User: The target is the carboxyltransferase C-terminal domain of the Roseobacter denitrificans propionyl-CoA carboxylase beta chain: DPDRIEPSLDTLVPDNPNTPYDMKELIHKLADEGDFYEIQEEFAKNIITGFIRLEGRTVGVVANQPLVLAGCLDIDSSRKAARFVRFCDAFEIPLLTLIDVPGFLPGTSQEYGGVIKHGAKLLYAYGEATVPMVTVITRKAYGGAYVVMSSKHLRADFNYAWPTAEVAVMGAKGATEIIHRGDLGDPEKIAQHTADYEERFANPFVASERGFVDEVIQPRSTRKRVARAFASLRNKSVQMPWKK

The starting design is a 71-residue minibinder: MTLEEAKQDMLQGIKNAMSDDSTPWEIFIFAGAEGIRMRRLGFSRKEVAKIQLFALMQVADMVEEKQRENN

Modelled complex:
């Protein structure tokens, strides 16, 4: 049923933003017959990868798992996700990304190089992918971890957010002062950079107005909206000019 | 601006913004913002992905090398 809604999703995300929930519950509620075929379920459990059917068609799912490391990305989860995205792209399997990610896990200096390398490979896997891509932000979409997870920065085809979504929580001025610290003595440049940052990382309602989030949707309607999005994308071609 | 010039431009921008205390997520924020700028300059989605990958991989190598020199 393409119009199926799931009222239980309206309460999936707890009121307390630090309380975890099981992202697999959302996956099962979206899937035809509730069937989810998870890939590598015992490795890098902070990211979930696997397949569902939506209206009889196979869709690959990549999802942060708030129950594990608060859903943070790390080297292993970045590797797992990147390989899965590349697999789906190679076999023309559309991708659904479910975001609740507070950041990258911290590590040693050697870990920093590895995090950068493997995060970059995840970013690249999404950036080069040509299959239909739909993203739903359920809660946290913070900073660089959000950037690498099929964000609008990587031009996912449809980006939806739940009302509970928190996009780009680092304040625009604070982020600008980190990113553009060479310009700190120039208030005019800092103001411009801050405005540019706010445009790119606004809250879900402002992000929708600016095109970073296509629409804020009711959680109960998520399956309906995702299924409609994929239906509208069935003619997407790997030969489209923007793929050059 | 050519694709190769854009790769070097993004790499230099990240290097200018970095400090010894820069974190991986700060670097990805910069790369994301620069990707939007590259799109405004007319680079395709795939070209921007290549530019970002090049710059980020070079930065990762620099971070690893600096760590070895400081040990």
């Amino acid at each position: 049923d393409p119009d199926r809604i799931e009222p239980s999703l309206d309460t999936l995300v707890p009121d307390n933003p630090n309380t975890p929930y099981d992202m697999k519950e959302l996956i099962h509620k979206l899937a035809d017959e509730g069937d989810f075929y998870e890939i590598q379920e015992e490795f890098a459990k902070n990211i979930i990868t696997g397949f569902i059917r939506l209206e009889g068609r196979t869709v690959g799912v990549v999802a942060n798992q708030p129950l594990v490391l608060a859903g943070c990305l790390d080297i292993d989860s970045s590797r797992k996700a990147a390989r899965f995205v590349r697999f789906c792209d190679a076999f023309e399997i559309p991708l659904l990304t479910l975001i609740d990610v507070p950041g990258f896990l911290p590590g040693t200096s050697q870990e920093y190089g590895g995090v950068i390398k493997h995060g970059a490979k995840l970013l690249y896997a999404y950036g080069e992918a040509t299959v239909p891509m739909v993203t739903v932000i359920t809660r946290k979409a913070y900073g660089g971890a959000y950037v690498v997870m099929s964000s609008k920065h990587l031009r996912a085809d449809f980006n939806y957010a739940w009302p509970t979504a928190e996009v780009a929580v680092m304040g625009a001025k604070g982020a600008t002062e980190i990113i553009h610290r060479g310009d700190l003595g120039d208030p005019e440049k800092i103001a411009q950079h801050t405005a540019d940052y706010e445009e790119r990382f606004a809250n879900p309602f402002v992000a929708s107005e600016r095109g970073f989030v296509d629409e804020v949707i009711q959680p109960r309607s998520t399956r309906k909206r995702v299924a409609r999005a994929f239906a509208s994308l069935r003619n997407k071609s790997v030969q489209m000019p923007w793929k050059k | 601006m050519t694709l190769e010039e854009a790769k070097q431009d993004m790499l230099q921008g990240i290097k200018n913004a970095m400090s010894d205390d820069s974190t991986p997520w700060e670097i990805f924020i910069f790369a994301g913002a620069e990707g939007i700028r590259m799109r405004r300059l007319g680079f395709s989605r795939k070209e921007v992905a290549k530019i970002q990958l090049f710059a980020l991989m070079q930065v990762a190598d620099m971070v690893e090398e600096k760590q070895r020199e400081n040990n």

How does it sit?

Expert: Its second and third helices lie against the target helix carrying Y112, I116, A120 and Y124. Binder P24, I27, F28, A49, L53 and L56 supply nonpolar packing, while D61 and E64 form salt bridges with target K117. All structures and binding changes here are computed, not measured in a lab.

User: With A33→F and A60→G, is binding tightened or loosened?

Expert: Tightened, by the look of the prediction, so this mutant becomes the reference. In helix 2, A33 has no lasting contact, whereas F33 reaches target P204, F205, S208 and F212. In helix 3, G60 only grazes target G113, I116 and K117, which alanine rests against. The binder shifts, and its S19 and S22 hydrogen-bond to target R200. The aromatic packing may help, but neither substitution is tested alone.

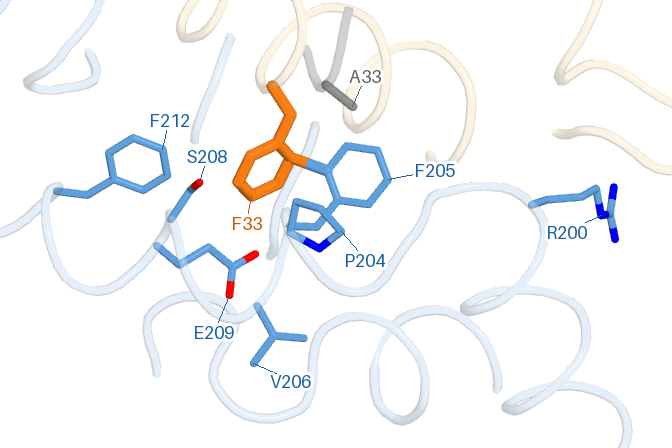
A33→F near target P204, F205 and F212, with the old side chain gray, the new one orange and target residues blue. Each close-up shows one of several predicted models, with close polar atoms joined by dashes; only those that persist from model to model count as bonds in the text.

User: Which direction does affinity move with G32→R and R40→E?

Expert: Predicted affinity stays about where it is, and the reference stands. G32 skims target V147, while arginine lies against V147, H153 and F212 and hydrogen-bonds to H153 and the S208 backbone. Binder position 40 has no steady partner either way. The added contacts bring no evident benefit.

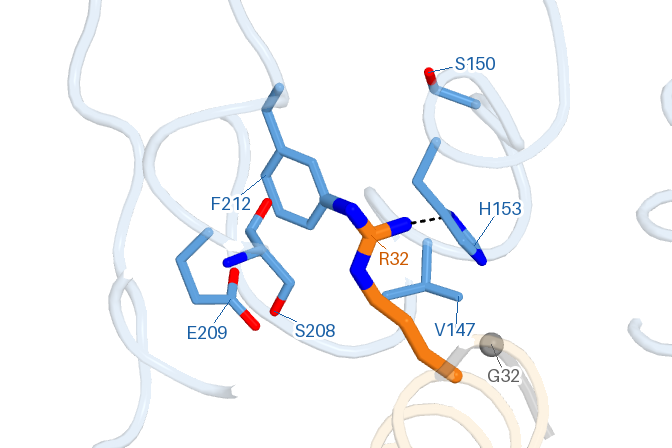
G32→R beside target V147, H153, S208 and F212.

User: Say we engineer in F33→A and A49→L. Gain, loss, or no real change?

Expert: A large predicted loss. The mutant cannot be placed reliably, so its contacts are unknown. It gives up the F33 ring, and leucine may crowd the spot where A49 meets target Y124 and G127, but the two effects cannot be separated.

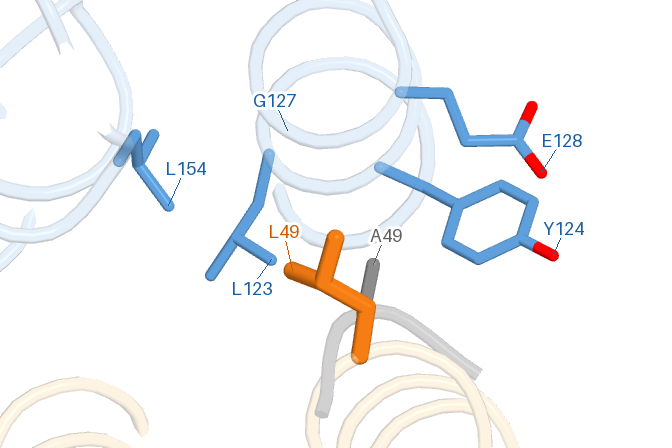
A49→L near target Y124 and G127.

User: Does pairing V63→F with E64→Y weaken or strengthen binding?

Expert: It slightly weakens modelled binding. Binder position 63 keeps target Y112 and trades G113 for I116. Y64 touches target K117 and hydrogen-bonds to the G114 backbone, but the glutamate's salt bridge is gone and the binder moves. The rings may not quite repay that lost charge pair.

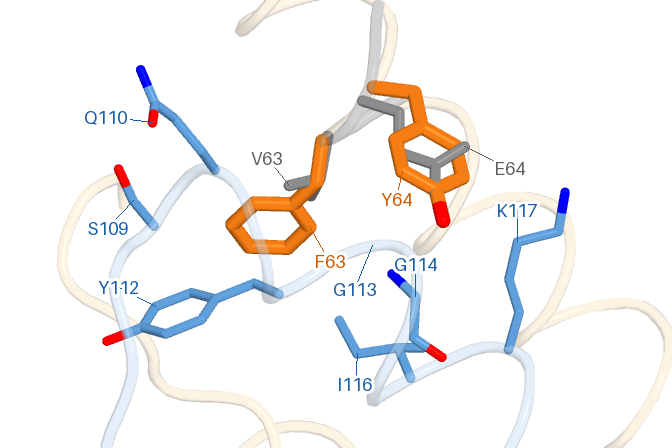
V63→F and E64→Y by target Y112, G113, I116 and K117.

User: Might the E26→F mutant bind more poorly?

Expert: Yes, poorer binding is expected. E26, in helix 2, lies against target I179, Y197 and F201, and phenylalanine keeps only I179. A rigid ring perhaps fits this patch less well, despite its nonpolar neighbours.

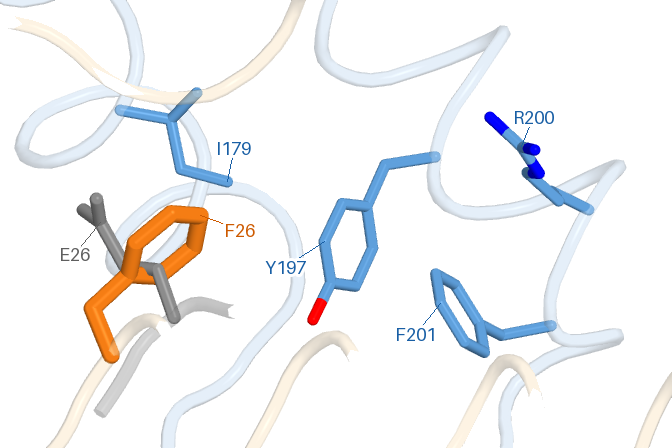
E26→F near target I179, Y197 and F201.

User: Is binding tightened or loosened with L53→I?

Expert: Seemingly neither, in the prediction, so leucine stays. This helix 3 position keeps target Y124 and exchanges A120 for K121 as the binder shifts. Either aliphatic shape appears acceptable.

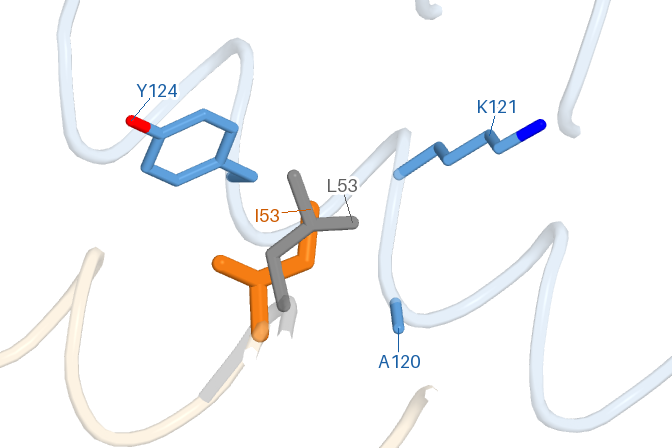
L53→I beside target A120, K121 and Y124.

User: Which way does affinity move with M57→E?

Expert: Downward, as computed. M57, in helix 3, rests along target K117 and K121, while glutamate hardly reaches them in a shifted pose. Lysines have long hydrocarbon stems, and covering them seems to matter more here than offering an opposite charge.

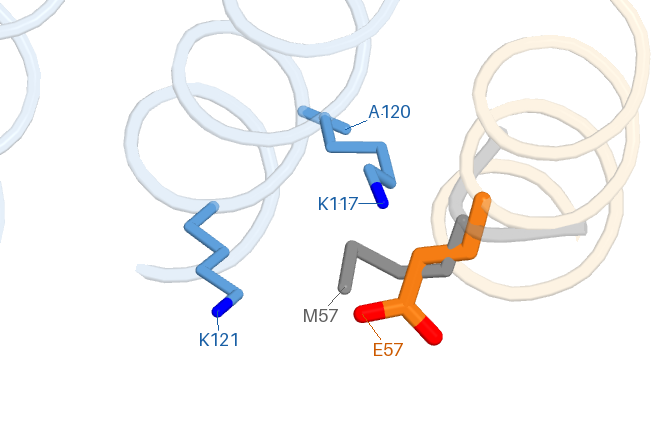
M57→E by target K117 and K121.

User: Say we introduce R45→E and L56→I. Gain, loss, or no real change?

Expert: A predicted loss. The binder shifts, yet position 45 still meets target L154 and R155, and position 56 still meets I116 and A120. These contacts do not explain the drop.

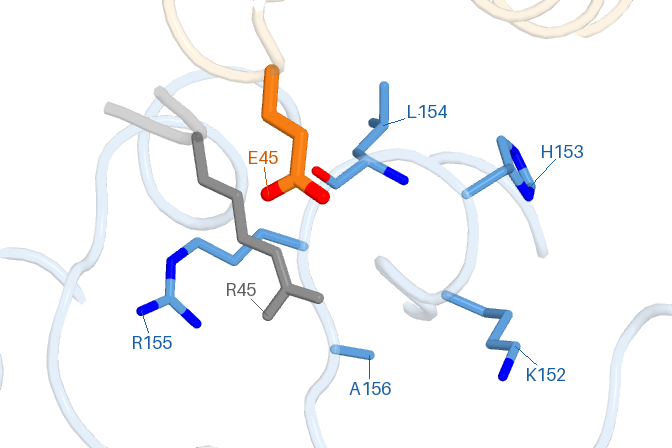
R45→E near target L154 and R155.

User: Does F28→I weaken or strengthen binding?

Expert: It weakens predicted binding. F28, in helix 2, spans target F104, I116, G119, G144 and V148. Isoleucine retains just F104 and G144, and the binder moves, suggesting that the smaller side chain underfills this hollow in the current reference.

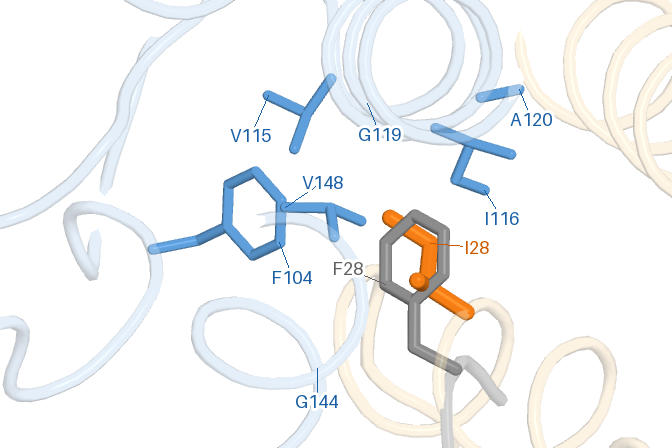
F28→I among target F104, I116, G144 and V148.

User: Might a mutant with W25→H and F28→W bind more poorly?

Expert: Yes, it is expected to. W25 has a broad footprint, including target P102, Y142, I178 and I179, plus a hydrogen bond to Y197. Histidine merely brushes target P102, G103 and F104. W28 keeps the phenylalanine's partners and adds target A120 and L123 as the pose changes. Either substitution could be responsible.

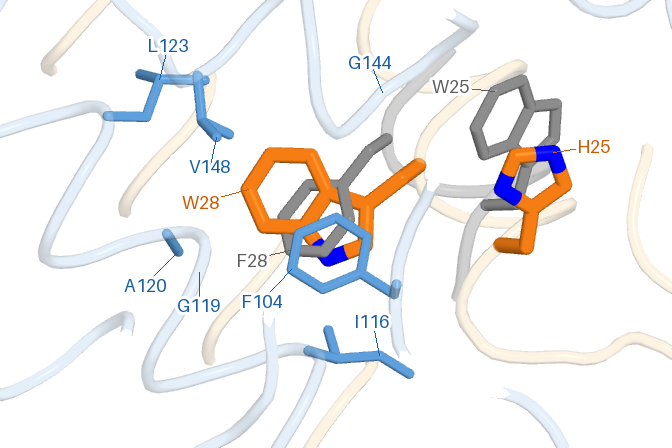
W25→H and F28→W with target F104, I116, L123 and G144.

User: With W25→D, is binding tightened or loosened?

Expert: Greatly tightened, according to the prediction, and this becomes the reference. Aspartate trades the tryptophan's broad packing for hydrogen bonds to the backbone of target F104, G144 and A145. The latter two begin a helix, where free backbone NH groups typically welcome a carboxylate, which plausibly explains the gain.

The binder resettles, bringing its R39 and Q52 against target H153. Its hydrogen bonds to target R200 disappear, as they do in neutral and weaker mutants, so their loss says little about the outcome.

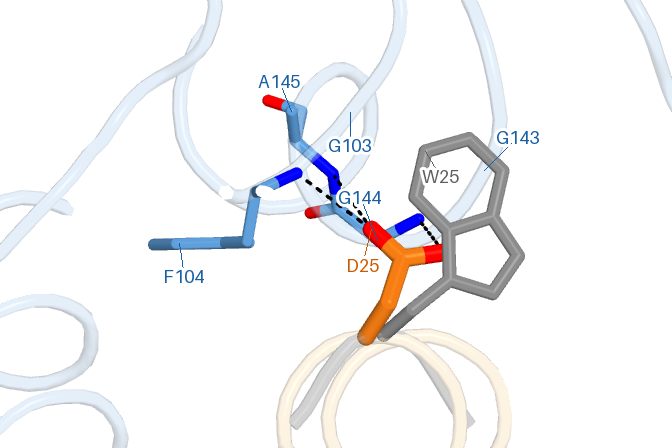
W25→D near target F104, G144 and A145, with the old binder laid onto the new pose.

User: Where does affinity go with S22→Y and D25→Y?

Expert: Sharply downward, as modelled. Loop residue S22 grazes target Y112, while Y22 finds no steady partner. Y25 lies against target G103 and F104 and keeps the F104 backbone hydrogen bond, but loses those to G144 and A145. That is the likelier cause, though it is not isolated.

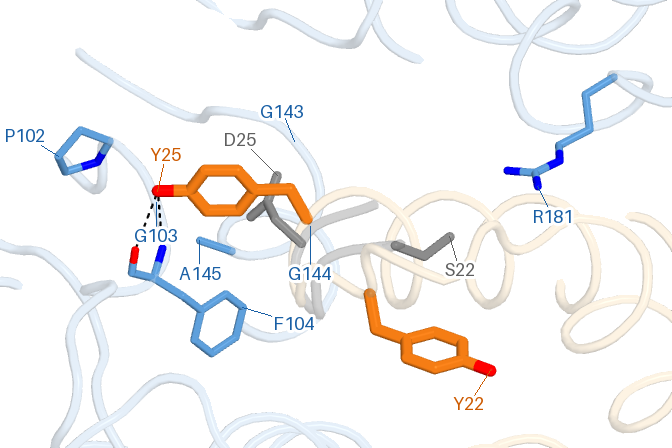
S22→Y and D25→Y with target F104, G144, A145 and R181.

User: Say we build in A17→M and F28→I. Gain, loss, or no real change?

Expert: A slight predicted gain, and both carry forward into the reference. Position 17, in helix 1, makes no lasting contact before or after. I28 keeps target F104 and G144, adds V147 and gives up I116, G119, A120 and V148. F28→I alone is unfavourable alongside W25, so perhaps the D25 pose accommodates it, or M17 helps indirectly.

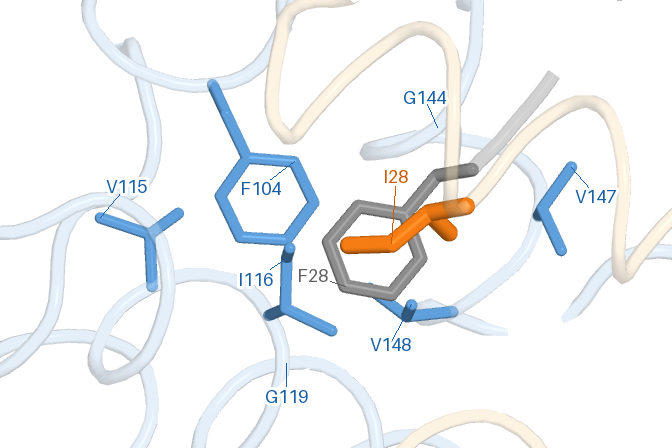
F28→I near target F104, G144 and V147.

User: Do P24→F and G60→H weaken or strengthen binding?

Expert: They weaken it greatly in the prediction. P24 nestles against target Y112, V115 and I116, whereas phenylalanine meets only E111. H60 leans on target K117, which glycine only skims. Binder D25 also loses its hydrogen bonds to target F104 and A145, so added bulk at either site may dislodge that anchor.

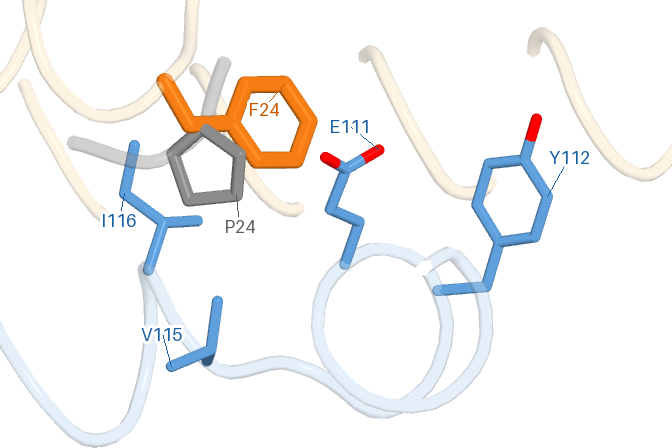
P24→F by target E111, Y112, V115 and I116.

User: Might the mutant with D25→W and M57→E bind more poorly?

Expert: Yes, far poorer binding is expected, and no trustworthy pose emerges. It removes the carboxylate that grips the target backbone and the methionine covering target K117 and K121. The result agrees with the earlier single substitutions at both positions.

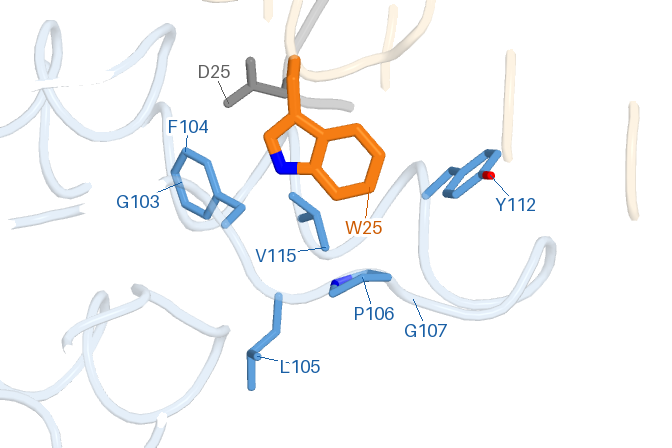
D25→W near target G103, F104 and L105.

User: Which design is best overall?

Expert: The one carrying A17→M, W25→D, F28→I, A33→F and A60→G: MTLEEAKQDMLQGIKNMMSDDSTPDEIIIFAGFEGIRMRRLGFSRKEVAKIQLFALMQVGDMVEEKQRENN

It is predicted to bind far better than the start, with a confidently modelled interface.

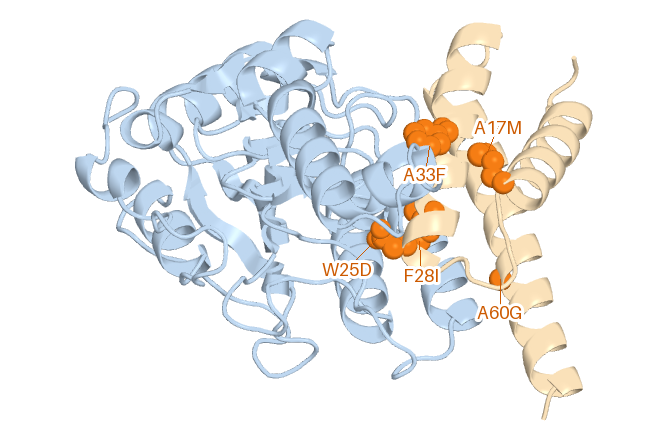
The final complex, with the target pale blue, the binder pale orange and side chains that differ from the start as orange spheres.

User: What does this target want from a binder?

Expert: The predictions most clearly favor aspartate at binder position 25, hydrogen-bonded to the backbone of target F104, G144 and A145. Around it, they favor nonpolar packing: binder P24, I27 and L56 on target I116, small A49 and aliphatic L53 on target Y124, and M57 along target K117 and K121. Acidic binder D61 and E64 pair with target K117.

Binder position 28 is hydrophobic throughout, with a preferred size that may depend on the pose. Binder F33 ends up on target V169, away from its first partners, and its separate worth is uncertain.

The predictions argue against rings at position 25, phenylalanine at 26 and glutamate at 57. Extra bulk at 24, 49 or 60 also looks risky, though that evidence comes only from paired substitutions.